Mutations in a minibinder against the FAD-binding domain of rice probable aldehyde oxidase 3

The surface covered by the binder consisted of an exposed strand near the target's C-terminus, together with the helices and loops beside it. The target was the FAD-binding PCMH-type domain of probable aldehyde oxidase 3 from Oryza sativa subsp. japonica, and the binder was a 63-residue miniprotein. All structures and effects on binding described here came from computational prediction, not laboratory measurement.

Target sequence: VVVTGDGWFHPKSVEEFHRLFDSNLFDERSVKIVASNTGSGVYKDQDLHDKYINISQIPELSAINRSSKGVEIGAVVSISQAIDILSDGGAVFRKIADHLSKVASPFVRNTATIGGNIIMAQRLSFSSDIATVLLAAGSTVTIQVAAKRMCITLEEFLKQPPCDSRTLLVSISIPDWGSDDGITFQTFRAAPR

Starting binder sequence: MTEEEKKIVEERAELARREVAKIKRKPGEKVRTTLYFNLDSDYYFLLVRPIPDGPDEIEVIVL

In the starting model, the binder's second strand ran along target residues T184 to F188, joined to them by backbone hydrogen bonds. Its Y43 and F45 faced the target helices bearing H99 and T132, and the preceding loop met target S127, D129 and R189. Each mutant was built from, and compared with, the best binder so far, called the incumbent.

1. Once L63W was made, the binder was predicted to grip the target about as tightly as the starting design did. The C-terminal leucine had rested against target T132 and L135. Tryptophan kept these contacts, reached target A121, A131 and L158, and formed a hydrogen bond to T132, while binder N38 lost its own bond to that threonine. The gains and the loss may have offset each other, and the mutation was not kept.

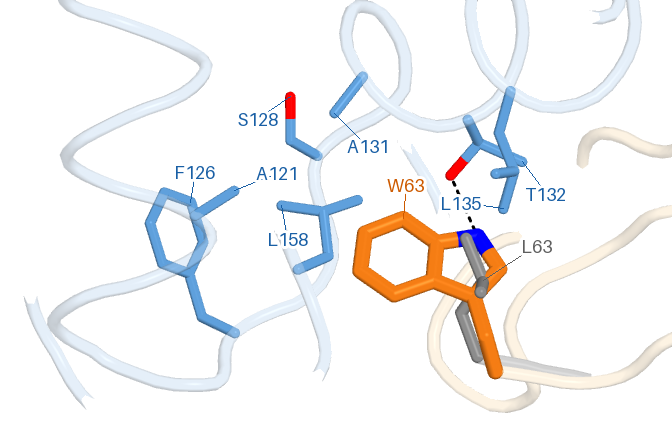
L63W near target A121, A131, T132, L135 and L158, with the old side chain in gray, the new one in orange and target residues in blue. Each close-up shows one of several predicted models, with close polar atoms joined by dashes; the description keeps to bonds found in a majority of the models.

2. Grafting Y44L+P50K onto the incumbent improved its predicted grip on the target. On the binder's second strand, leucine preserved the tyrosine's backbone pairing with target F188 and its contacts with F188 and A190. At the far end of that strand, K50 added a backbone hydrogen bond to target G182, possibly because lysine has the amide hydrogen that proline lacks. Binder L15 also reached target A190, and binder R49 reached target I183. This mutant alone could not apportion the gain between its mutations, and both were carried forward.

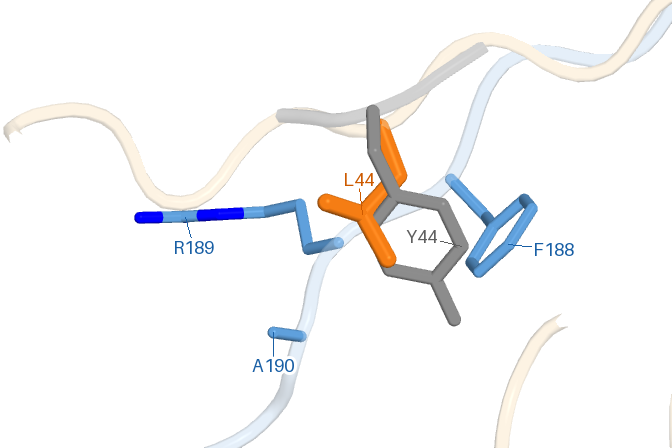
Y44L beside target F188, R189 and A190.

3. What Y43F produced was tighter predicted binding. The tyrosine, at the start of the binder's second strand, had lain against target H99, V103 and R189. Phenylalanine retained these neighbors and also touched target D129. Since the two residues differ only by a hydroxyl, the site probably suited the ring but offered that polar group too little in return for leaving water. The mutant became the incumbent.

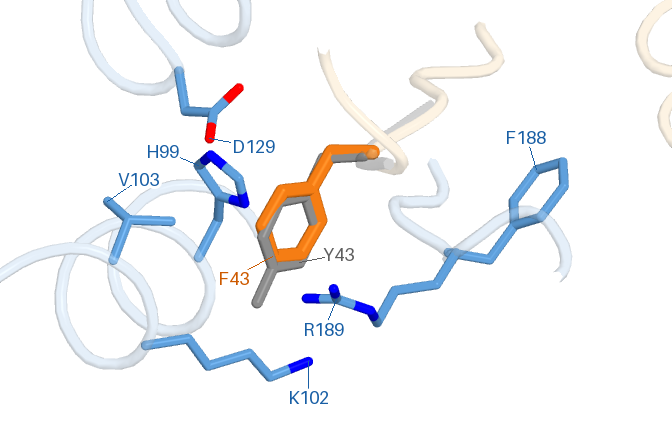
Y43F among target H99, V103, D129 and R189.

4. When L46V was put into the binder, predicted affinity for the target fell. Both residues paired through the backbone with target Q186 and touched target F188, so the contacts did not explain the decline. The shorter valine may have covered the phenyl ring less fully, despite its general preference for strands. L46 was retained.

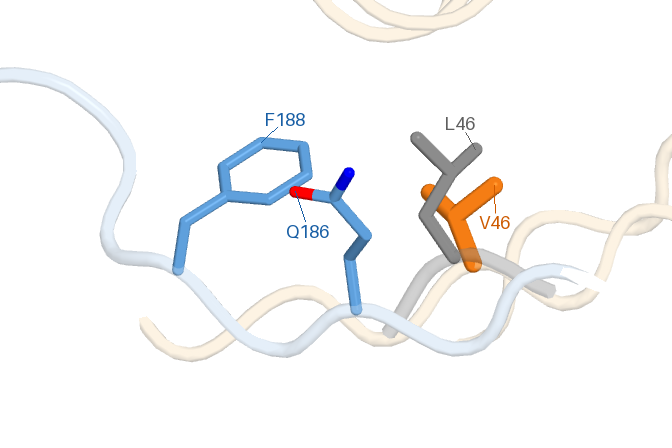
L46V beside target Q186 and F188.

5. The model suggested that L47K left affinity for the target lower than before. From the binder's second strand, leucine had nestled against target W177 and F185. Lysine touched target I183 and F185 and hydrogen-bonded to the backbone of target A136, but lost W177. Other contacts shifted too, with binder F43 leaving target H99 and binder I23 leaving target T184. The new bond probably did not repay the cost of placing a charge among nonpolar side chains, and the mutant was discarded.

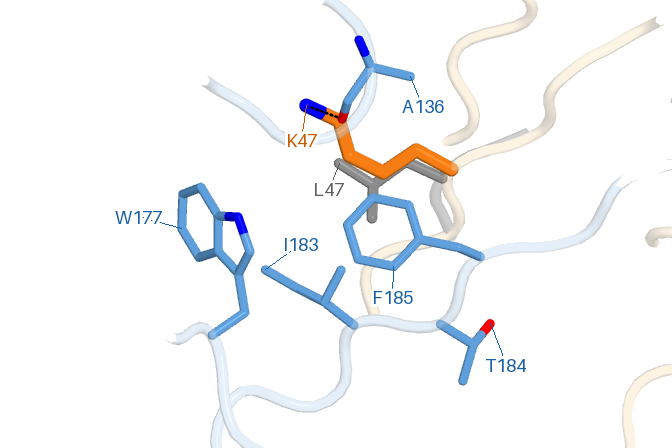
L47K near target A136, W177, I183 and F185.

6. Once F45K was made, the binder was predicted to grip the target far more loosely than the incumbent did. The phenylalanine, in the middle of the paired strand, had occupied a site lined by target H99, T132, V133, A136 and T187. The mutant could not be placed reliably on the target, so its contacts were unknown. A flexible, charged chain was presumably a poor replacement for a ring in this largely uncharged recess. F45 stayed.

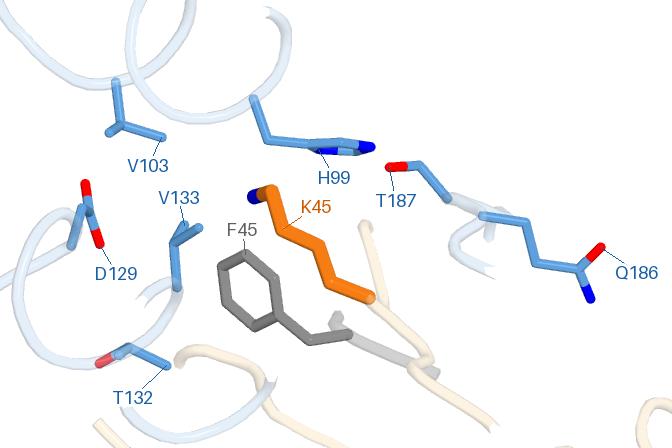
F45K with target H99, T132, V133 and T187.

7. Grafting D42M+F43Q onto the incumbent greatly loosened its predicted grip, and no dependable binding arrangement emerged. D42, in the binder loop leading into the strand, had formed a salt bridge with target R189, while F43 had lain against that arginine and target H99, V103 and D129. Methionine cannot form the salt bridge, and glutamine lacks the aromatic surface. Either loss could have been responsible, and neither mutation was kept.

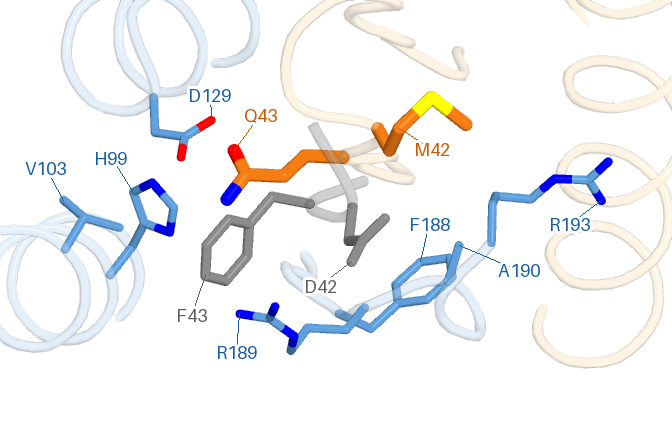
D42M+F43Q laid onto the earlier design's pose, near target H99, V103, D129, R189 and A190.

8. What L47E produced was much weaker predicted binding. The leucine's contacts with target W177 and F185 could not be compared with those of glutamate, because the modelled complex was too uncertain. A carboxylate is costly to remove from water, and this nonpolar patch probably offered little compensation. With both charges having fared poorly here, L47 remained in the incumbent.

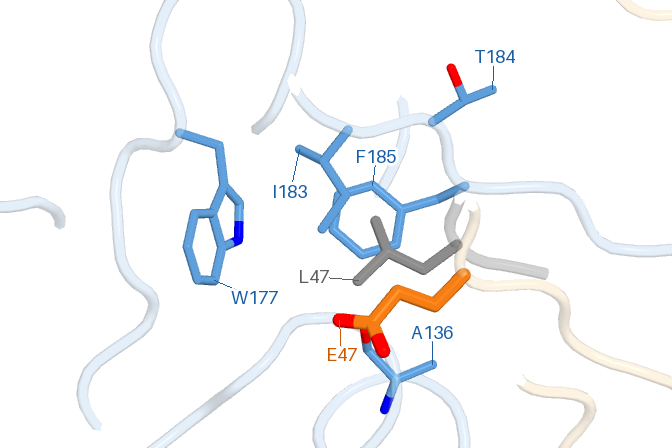
L47E with target A136, W177, I183 and F185.

9. When E11H+D42G was put into the binder, predicted affinity fell sharply. E11, on the binder's first helix, had formed a salt bridge with target R193, whereas histidine only grazed target A191. G42 kept the backbone hydrogen bond to target A190 but lost the salt bridge to R189, and binder N38 and D40 both parted from target S127. The loss of charge pairing, or a loop made more flexible by glycine, could have explained the decline. The separate effects were unresolved, and the pair was dropped.

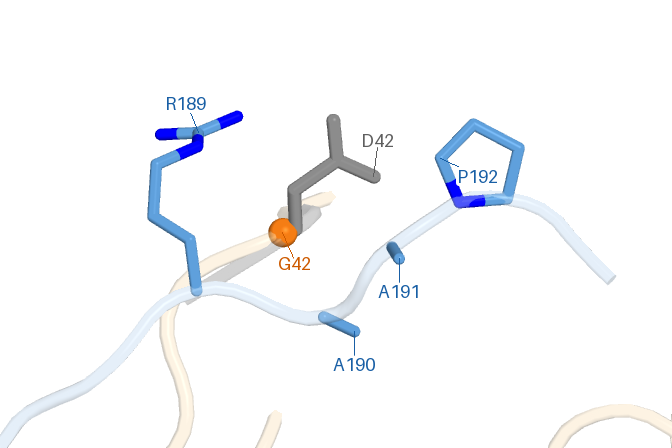
D42G beside target R189, A190 and A191.

10. The model suggested that L47M left affinity for the target higher than before. Methionine kept the leucine's contacts with target W177 and F185 and added I183, although binder F45 lost touch with target A136. Lysine had also reached I183, so reach alone was unlikely to be the reason. A flexible, unbranched chain that was also nonpolar probably fitted this patch better. The mutant became the incumbent.

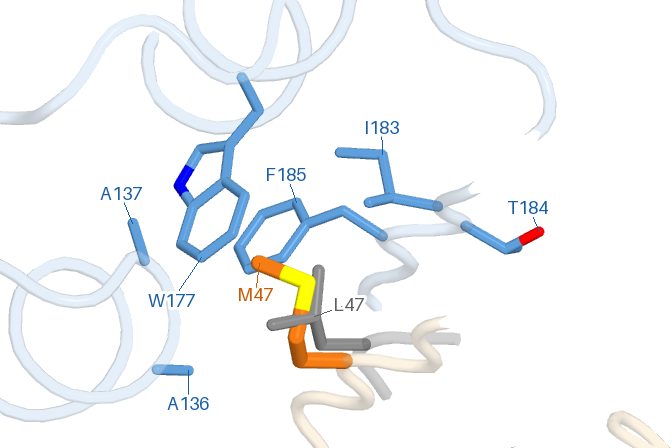
L47M against target W177, I183 and F185.

11. Once L44I+M47L was made, the binder was predicted to hold the target far more loosely than the incumbent did. I44 touched target F188 and A190 as leucine had, while L47 gave up target I183. Binder L15 moved from target A190 to F188, and binder N38 and F45 lost contact with target D129. Because M47L merely undid the preceding gain, the size of the drop hinted that isoleucine also contributed, perhaps through its branching next to the backbone. The incumbent was unchanged.

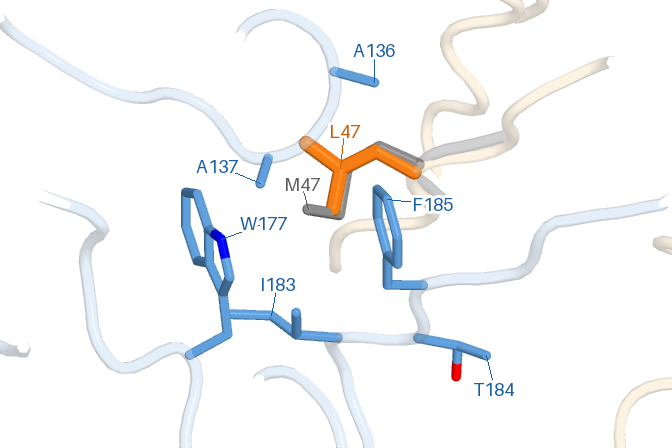
M47L near target W177, I183 and F185.

12. Grafting F43V onto the incumbent severely loosened its predicted grip. Where the ring had fitted against target H99, V103, D129 and R189, valine lost V103 and only brushed the others. New contacts from binder E19 and L46 to target Q186 did not make up for this. The site appeared to need size as well as nonpolar character, and F43 was retained.

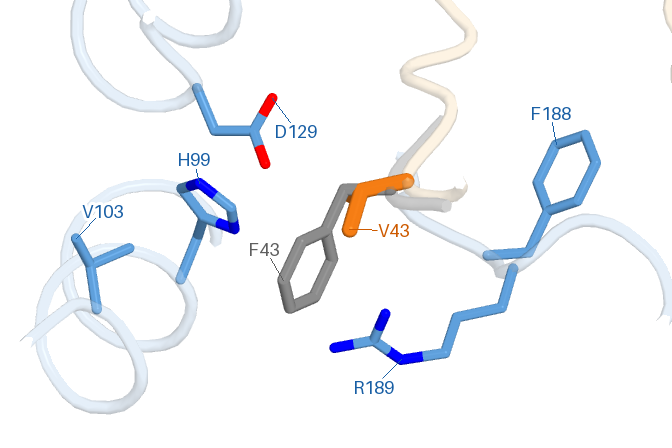
F43V among target H99, V103, D129 and R189.

13. What E19A produced was essentially unaltered predicted binding. The glutamate, on the binder's first helix, had leaned against target F188, whereas alanine made only a faint contact with target Q186. The original contact seemed dispensable, perhaps because binder L44 and L46 also covered F188. The mutation was not adopted.

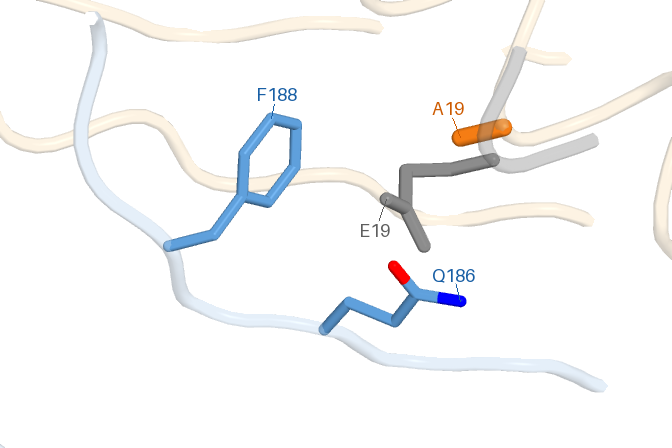
E19A near target Q186 and F188.

14. When K50P was put into the binder, predicted affinity held at about the same level. Restoring proline removed the backbone hydrogen bond to target G182, but preserved contact with that glycine and added target I183. The bond at this end of the strand therefore seemed to offer little net benefit, pointing to Y44L as the likelier source of the second mutant's gain. K50 stayed in the incumbent.

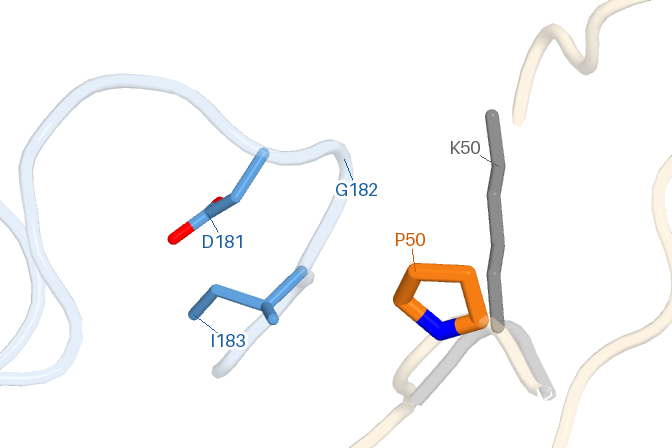
K50P beside target D181, G182 and I183.

15. The model suggested that L44M left affinity roughly where it was. Methionine reproduced the leucine's backbone pairing with target F188 and its contacts with F188 and A190. Both are nonpolar and lack isoleucine's branch beside the backbone, which may explain why they were interchangeable. L44 was kept.

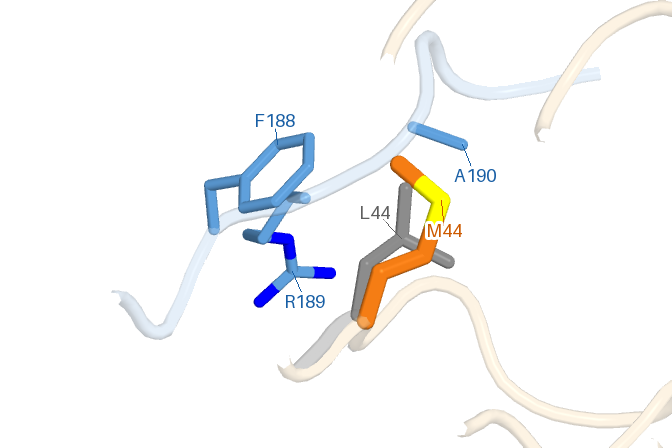
L44M beside target F188, R189 and A190.

The best design overall carried Y43F+Y44L+L47M+P50K. It was predicted to bind far better than the starting design, and its interface was modelled with confidence.

Final binder sequence: MTEEEKKIVEERAELARREVAKIKRKPGEKVRTTLYFNLDSDFLFLMVRKIPDGPDEIEVIVL

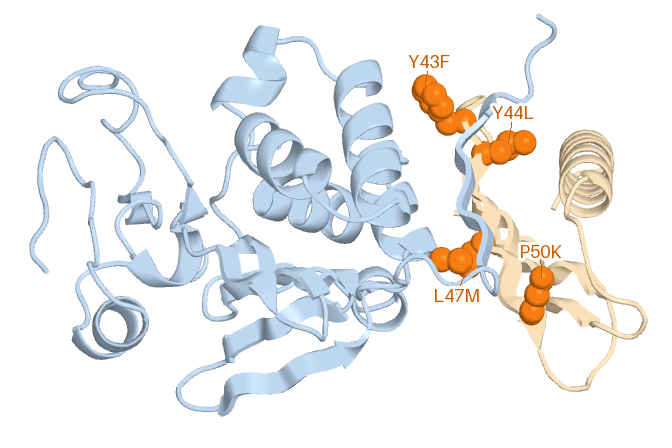
The whole final complex, with the target in pale blue, the binder in pale orange and the side chains that differ from the start as orange spheres.

Overall, the predictions favored a binder strand paired with target T184 to F188 and carrying well-fitted nonpolar side chains on both faces. Toward the target's helices, they favored phenylalanine at binder position 43, against target H99 and V103, and at position 45, against target T132 and V133. Methionine was preferred at position 47, against target W177, I183 and F185. On the other face, target F188 was best served by leucine or methionine at binder position 44 and leucine at 46. Keeping binder D42 opposite target R189, and E11 opposite target R193, also appeared prudent, although neither was mutated alone. Binder positions 19, 50 and 63 tolerated the substitutions tried. The predictions argued against lysine at position 45, either charge at 47, valine at 43 or 46 and, less certainly, isoleucine at 44.